# Fitting an antibody to a Rhodococcus DUF3263 protein

The site on this DUF3263 domain-containing protein from Rhodococcus poses a problem of mixed chemistry. Its helices display arginines and glutamates beside nonpolar side chains, while its loops contribute prolines and a tyrosine. An antibody Fv must cover the nonpolar surface while leaving the neighboring charges either paired or wet.

Target sequence: MDAAILEFACRWLPYGGPPPDEIWIGFGMTTPGFDRRLSKILESVAAREVPAEVRARLRTQLSERARRWTIRSRSTLSS

Starting antibody: VH: QVQLVQSGAEVKKPGSSVKVSCKASGGTFSTYVTNWVRQAPGQGLEWMGGILPIYDITNYAQKFQGRVTITADKSTSTAYMELSSLRSEDTAVYYCARPGPGSTPVGIDMGVWGQGTTVTVSS VL: QSVLTQPPSASGTPGQRVTISCSGSSSFLFIYYINWYQQLPGTAPKLLIYDNNKRPSGVPDRFSGSKSGTSASLAISGLQSEDEADYYCAATSLLEPSLVFGGGIKLTVL

This is the structural model for those sequences.
């Protein structure tokens, strides 16, 4: 499971990350749930097979997705 | 099963443009990268670019930057490749291709290929 | 100039094992997935191996792929006359959506 999640995330990395529908079809997860699991995998020994530059790009992508989620939630509540 | 059907052969003059179509049937179109690959007579395969229609992300090989335009029409499940300022060395078979079953939609594993479109550039 | 280098030709006899290579720069191959394509005369290429070592449904297990350091290999065991074709490696970056083909190798079955 963790190796499959990591490989999937790497494949979508150049394309802005996997769309919600592809995450659901492949793993039965929500996007925030997938992103949290991927963040934990990147801290693990299993991720060391992935080149450091790719890992850094994945972490940056995860940070941007988390920031967009936070901004969207605040906007919804304030309206 | 997904099939890719390309438009027919073309004969063009130098300086003109050609637009080749690639219609996908029997599967999902918008989340799969459609790639364009050409092969000049007696030569190897050469990637020209690709499009991911769901995000409208288009990428081009540096060699063709400025001469190639790749587009997609999601409503007809059709990708297009237009090559401008044609020269005799652009004479080739042009293929569209995409990932096959069992692989990720954005991989380079082109498991499904169109039949090829012969473009001949002559005066 | 090709980023991926393949020898121009190889040969073998029926029943032998043949290995076809594909080389690139060290920094380049660490961030790439490698595919292998077979092209019979007059036909579109056919995917044999994707993601370095995976076979699509319908490809015999006598075809295998591997990647190590700066090179990738396609091995064909139990060589058959119908294996006579051109073979291409291809790579994409995990960082940018680009694709590169090797120059191709003509395999002759004697």
């Amino acid at each position: 499971m963790d190796a499959a999640i990591l490989e999937f995330a790497c494949r979508w990395l150049p394309y802005g990350g996997p769309p919600p529908d592809e995450i659901w079809i492949g793993f039965g997860m929500t996007t925030p749930g997938f992103d949290r699991r991927l963040s934990k995998i990147l801290e693990s020994v299993a991720a060391r097979e992935v080149p450091a530059e790719v890992r850094a790009r994945l972490r940056t992508q995860l940070s941007e997705r988390a920031r967009r989620w936070t901004i969207r939630s605040r906007s919804t509540l304030s309206s | 099963q997904v099939q890719l059907v390309q438009s027919g052969a073309e004969v063009k003059k130098p300086g003109s443009s050609v637009k080749v179509s690639c219609k996908a049937s029997g599967g999902t179109f918008s989340t799969y990268v459609t790639n364009w690959v050409r092969q000049a007579p007696g030569q190897g395969l050469e990637w020209m670019g690709g499009i991911l229609p769901i995000y409208d992300i288009t990428n081009y090989a540096q060699k063709f930057q400025g001469r190639v335009t790749i587009t997609a029409d999601k409503s007809t499940s059709t990708a297009y490749m237009e090559l401008s300022s044609l020269r005799s060395e652009d004479t080739a078979v042009y293929y569209c291709a995409r990932p096959g079953p069992g692989s990720t939609p954005v991989g380079i594993d082109m498991g499904v290929w169109g039949q090829g479109t012969t473009v001949t550039v002559s005066s | 100039q090709s980023v991926l280098t393949q020898p121009p030709s190889a040969s073998g006899t029926p029943g032998q094992r043949v290995t076809i290579s594909c080389s690139g720069s060290s920094s380049f191959l660490f961030i790439y997935y490698i595919n292998w394509y077979q092209q019979l005369p007059g036909t579109a290429p056919k995917l044999l191996i994707y993601d370095n070592n995976k076979r699509p449904s319908g490809v015999p297990d006598r075809f295998s792929g591997s990647k190590s350091g700066t090179s990738a290999s396609l091995a064909i065991s139990g060589l058959q006359s119908e294996d006579e074709a051109d073979y291409y490696c291809a790579a994409t970056s995990l960082l940018e959506p680009s694709l590169v083909f090797g120059g191709g190798i003509k395999l002759t079955v004697l």

Numbering is sequential along each chain and follows no antibody scheme. All structures and outcomes here are in silico predictions, with nothing measured. Each mutant is made from and compared with the baseline, the best design so far.

At the start, heavy-chain Val33, Leu52 and Ile57 gather around target Tyr15, while CDR-H3 meets target Arg11, Trp12 and Tyr15. Light-chain Leu94 and Leu95 rest against target Val54, and light-chain Asp51 and Lys54 form salt bridges with target Arg11 and Glu7, respectively.

## Light-chain Y33W and L94A

Light-chain Y33W with L94A performs about level with the baseline in silico and is not retained. The larger ring at position 33 keeps target Arg11 and also reaches Cys10. Alanine still touches target Cys10 and Val54, as leucine does. The substitutions may each be neutral, or their effects may cancel.

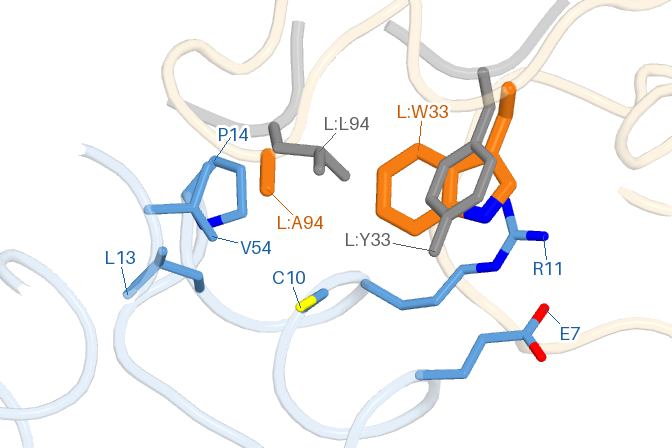
Light-chain L94A and Y33W are shown with target Cys10, Arg11 and Val54, with old side chains gray, new ones orange and target residues blue. The close-ups each come from a single predicted structure, whose polar contacts are dashed; the text goes by what most predictions agree on, which may be fewer bonds.

## Light-chain L94I

Light-chain L94I outperforms the baseline in silico and replaces it. This CDR-L3 residue keeps target Val54 and gives up Cys10. Elsewhere, heavy-chain Tyr55 gains packing with target Trp12 and Tyr15 and a hydrogen bond to the Gly17 backbone. Isoleucine branches closer to the main chain than leucine, which may let the whole antibody settle more favorably.

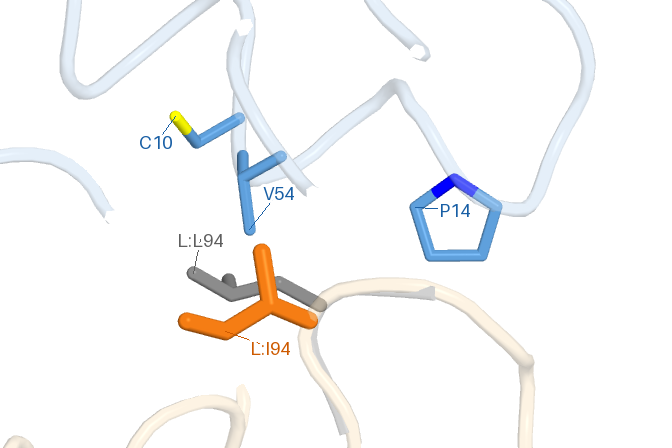
Light-chain L94I is shown with target Cys10, Pro14 and Val54.

## Heavy-chain T104S and light-chain L95D

Combining heavy-chain T104S with light-chain L95D gives a mutant that underperforms by a wide margin in silico. In the baseline, heavy-chain Thr104 only grazes target Arg11, whereas light-chain Leu95 lies against target Glu53, Val54 and Arg57 and hydrogen-bonds to that arginine through its backbone. The mutant cannot be placed reliably. A carboxylate beside Val54 and Glu53 is a plausible liability, but neither substitution is tested alone.

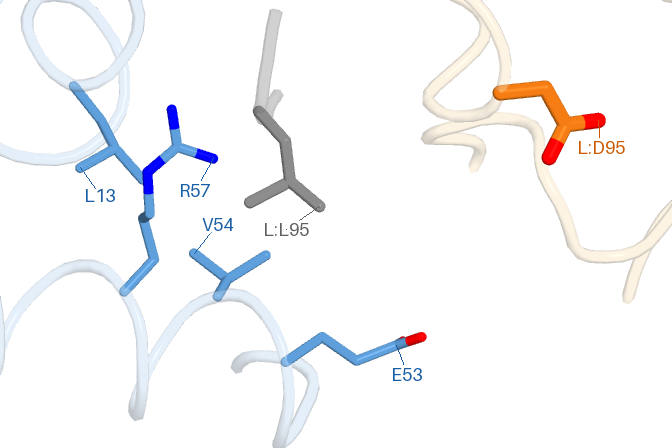
Light-chain L95D is laid onto the earlier design's pose beside target Glu53, Val54 and Arg57.

## Light-chain L95Y

Light-chain L95Y underperforms in silico. Leucine's packing and backbone hydrogen bond give way to a glancing contact with target Glu53. The antibody shifts, and despite some gains elsewhere, heavy-chain Tyr55 loses target Trp12, Tyr15 and Gly17. The long, flat side chain apparently cannot use the space that leucine fills.

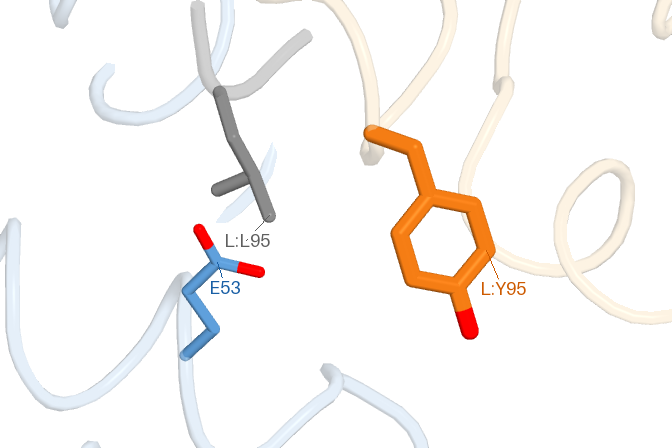
Light-chain L95Y is shown with target Glu53, with the old binder laid onto the new pose.

## Heavy-chain V33F and light-chain Y33D

In silico, heavy-chain V33F with light-chain Y33D underperforms the baseline. Phenylalanine meets target Tyr15 as valine does, and aspartate replaces tyrosine's packing against target Arg11 with a salt bridge. Heavy-chain Tyr55 loses target Trp12. The ion pair may not repay its cost in lost hydration, or the phenylalanine may crowd its neighbors.

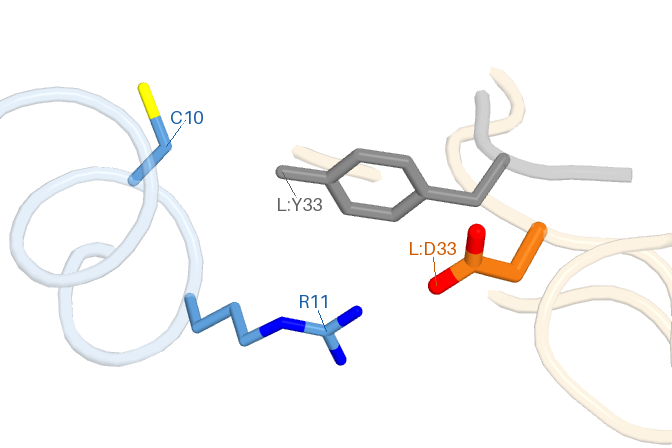
Light-chain Y33D is shown with target Cys10 and Arg11.

## Heavy-chain I108S and light-chain I94L

The mutant carrying heavy-chain I108S and light-chain I94L greatly underperforms in silico. In CDR-H3, Ile108 lies against target Arg11, which serine scarcely reaches. The restored leucine touches target Pro14 as well as Val54. Among other rearrangements, heavy-chain Tyr55 leaves target Tyr15. Undoing a favorable substitution and uncovering the arginine probably both contribute.

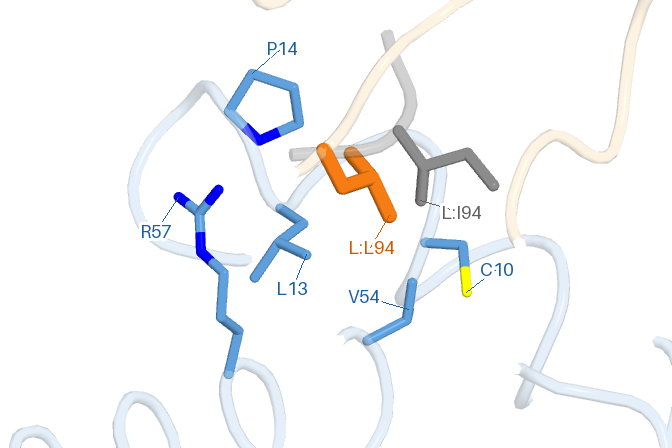
Light-chain I94L is shown with target Cys10, Pro14, Val54 and Arg57.

## Light-chain F30V and S98I

Together, light-chain F30V and S98I outperform the baseline in silico, and both are carried forward. In CDR-L1, valine settles against target Pro51, which phenylalanine only brushes. Neither serine nor isoleucine at position 98 keeps a stable contact with the target. The contacts point to valine, although this pair cannot establish that.

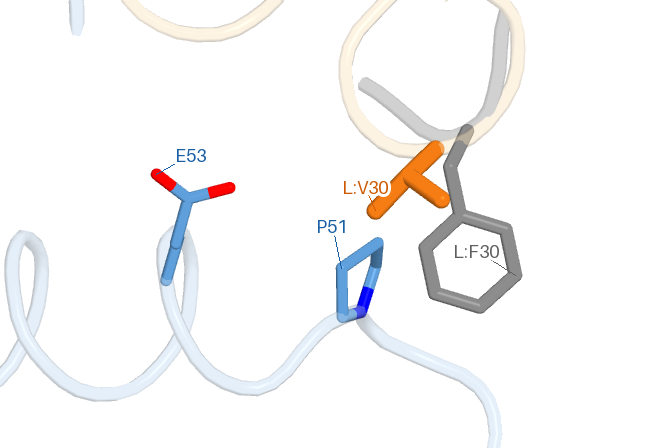
Light-chain F30V is shown with target Pro51 and Glu53.

## Heavy-chain T31I and N59E

With heavy-chain T31I and N59E, the mutant outperforms in silico and becomes the baseline. Position 31, in CDR-H1, touches target Glu22 before and after, while position 59, in CDR-H2, loses a faint contact with target Tyr15. Heavy-chain Val106 leaves target Arg11, and the salt bridge from light-chain Lys54 to target Glu7 opens. These contacts do not explain the gain.

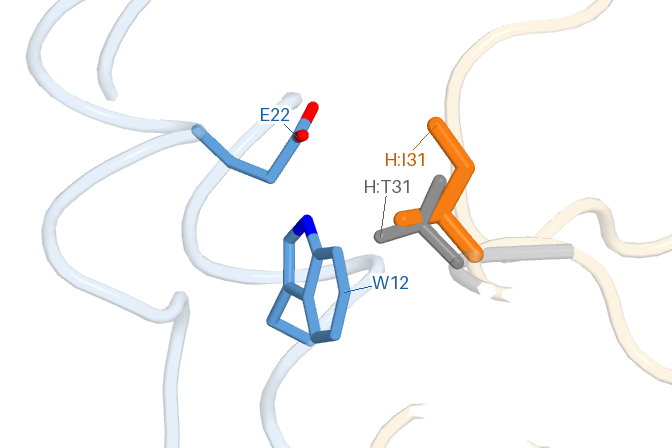
Heavy-chain T31I is shown with target Trp12 and Glu22.

## Light-chain L95W and P97D

Light-chain L95W with P97D underperforms severely in silico. The baseline's Leu95 covers the target helix around Val54, and its Pro97 rests on target Pro14 and Tyr15. No dependable pose emerges for the mutant, so excess bulk at 95 and a charge facing rings at 97 remain conjectures.

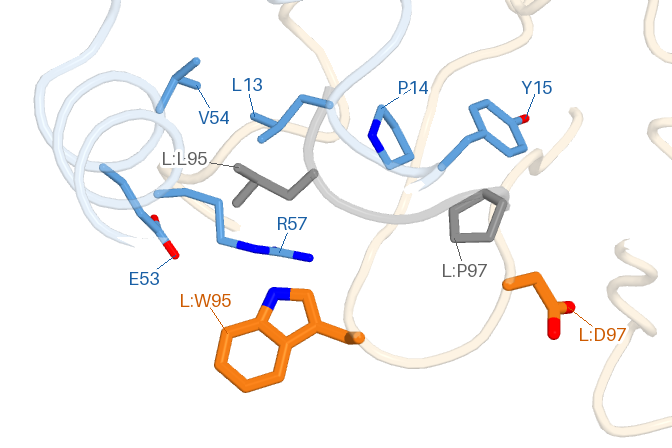
Light-chain L95W and P97D are laid onto the earlier design's pose beside target Pro14, Tyr15, Glu53, Val54 and Arg57.

## Heavy-chain I54M and I108W

Heavy-chain I54M and I108W together underperform by a large margin in silico. Methionine loses isoleucine's contact with target Trp12, and tryptophan trades packing against target Arg11 for a slight touch on Tyr15. Heavy-chain Val33 and Tyr55 also leave Tyr15, suggesting a disturbance that spreads across the loops.

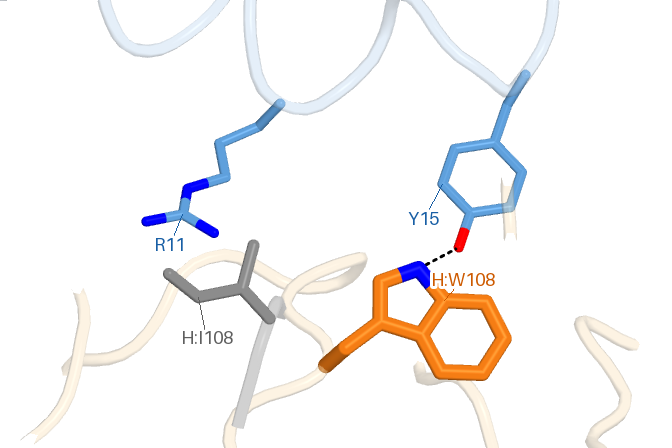
Heavy-chain I108W is shown with target Arg11 and Tyr15.

## Heavy-chain I108W and light-chain V30L

Paired with light-chain V30L, heavy-chain I108W again greatly underperforms in silico. Tryptophan merely skims target Arg11 and Tyr15, and leucine loosens valine's contact with target Pro51. Both side chains grow yet pack less. Tryptophan is a shared suspect in these two mutants, though neither isolates it.

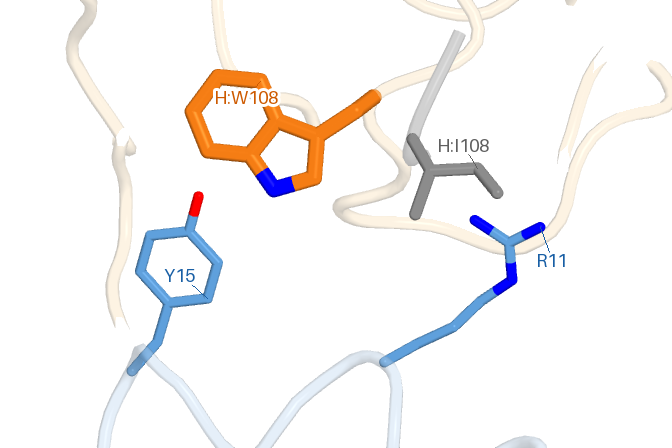
Target Arg11 and Tyr15 are drawn beside heavy-chain I108W.

## Light-chain V30F

On its own, the reversion light-chain V30F underperforms sharply in silico. Close packing against target Pro51 becomes marginal, heavy-chain Ile54 loses target Trp12, and light-chain Tyr33 loses a hydrogen bond to target Arg11. This isolates the value of valine. Since leucine also meets Pro51 poorly, a compact side chain seems to fit best.

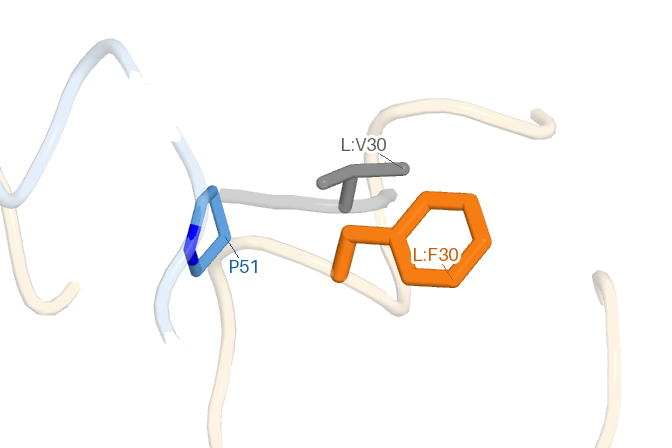
Light-chain V30F is shown with target Pro51.

## Light-chain E96S

The light-chain E96S mutant underperforms in silico. Glutamate forms a salt bridge with target Arg57, whereas serine only grazes target Pro14. Light-chain Lys54 regains its bridge to target Glu7, but that apparently does not compensate for the lost charge pair.

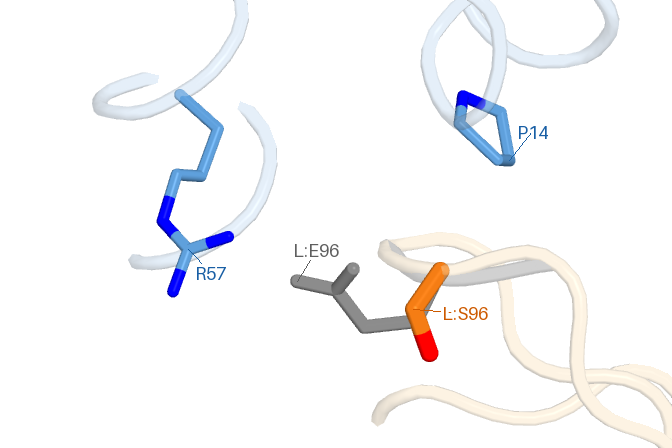
Light-chain E96S is shown with target Pro14 and Arg57.

## Heavy-chain I31T and V106G

Heavy-chain I31T with V106G underperforms the baseline in silico. Threonine keeps target Glu22 and adds Trp12, but glycine retains only traces of valine's packing against target Trp12 and Tyr15. Target Arg11 gains a salt bridge to heavy-chain Asp109 while losing heavy-chain Ile108 and light-chain Tyr33. Glycine may leave a gap and loosen CDR-H3, although the reversion at 31 could also matter.

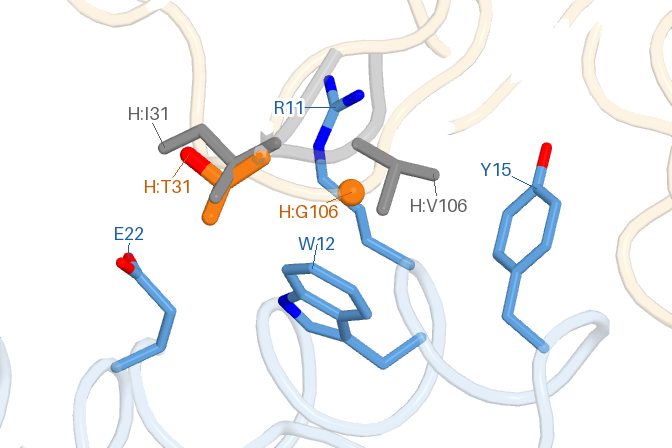
Heavy-chain V106G and I31T are shown with target Arg11, Trp12, Tyr15 and Glu22.

## Heavy-chain Y55F and light-chain I31W

In silico, heavy-chain Y55F with light-chain I31W underperforms by far. Phenylalanine keeps target Trp12 and Pro19 but loses Tyr15 and the hydrogen bond to the Gly17 backbone, consistent with the missing hydroxyl. Tryptophan fails to hold isoleucine's contact with target Glu53. Either loss could account for the decline.

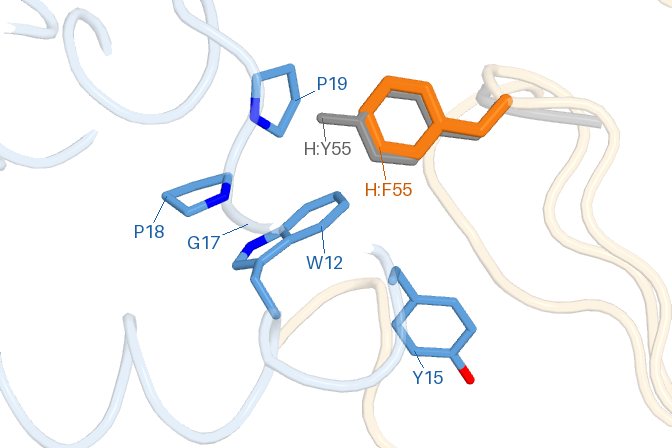
Heavy-chain Y55F is shown with target Trp12, Tyr15, Gly17 and Pro19.

## The resulting antibody

The best design carries light-chain F30V, L94I and S98I with heavy-chain T31I and N59E. It far outperforms the starting antibody in silico, and its interface is predicted with confidence.

Final antibody: VH: QVQLVQSGAEVKKPGSSVKVSCKASGGTFSIYVTNWVRQAPGQGLEWMGGILPIYDITEYAQKFQGRVTITADKSTSTAYMELSSLRSEDTAVYYCARPGPGSTPVGIDMGVWGQGTTVTVSS VL: QSVLTQPPSASGTPGQRVTISCSGSSSFLVIYYINWYQQLPGTAPKLLIYDNNKRPSGVPDRFSGSKSGTSASLAISGLQSEDEADYYCAATSILEPILVFGGGIKLTVL

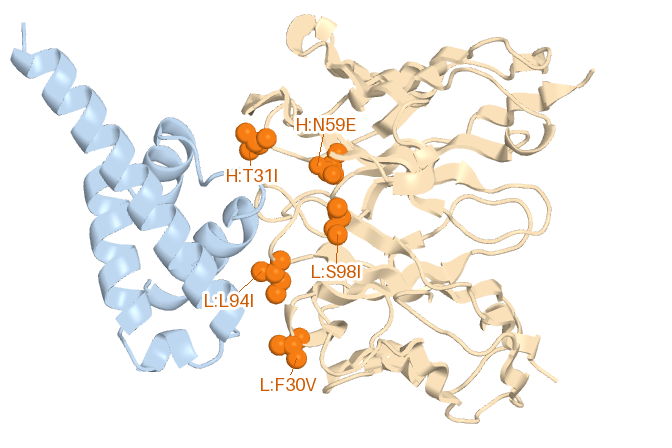
The final complex shows the target in pale blue and the antibody in pale orange, with side chains that differ from the start as orange spheres.

## What the target asks of a binder

Around target Pro51 and Val54, the predictions favor aliphatic side chains of particular shapes: light-chain Val30, Ile94 and Leu95. Beside them, light-chain Glu96 supplies a negative charge for target Arg57. Single substitutions support each of these choices.

Around target Arg11, Trp12 and Tyr15, the evidence comes from paired substitutions and is less certain. The favored arrangement uses branched nonpolar residues at heavy-chain 33, 54, 106 and 108, with proline at light-chain 97. Tyrosines at heavy-chain 55 and light-chain 33 combine packing with hydrogen bonding.

The predictions disfavor aromatic bulk at light-chain 30 and 95 and, more tentatively, a charge at light-chain 95, glycine at heavy-chain 106, or a much larger or smaller residue at heavy-chain 108. Several mutants gain a salt bridge and still underperform, so predicted binding favors charge pairs that leave the close packing intact.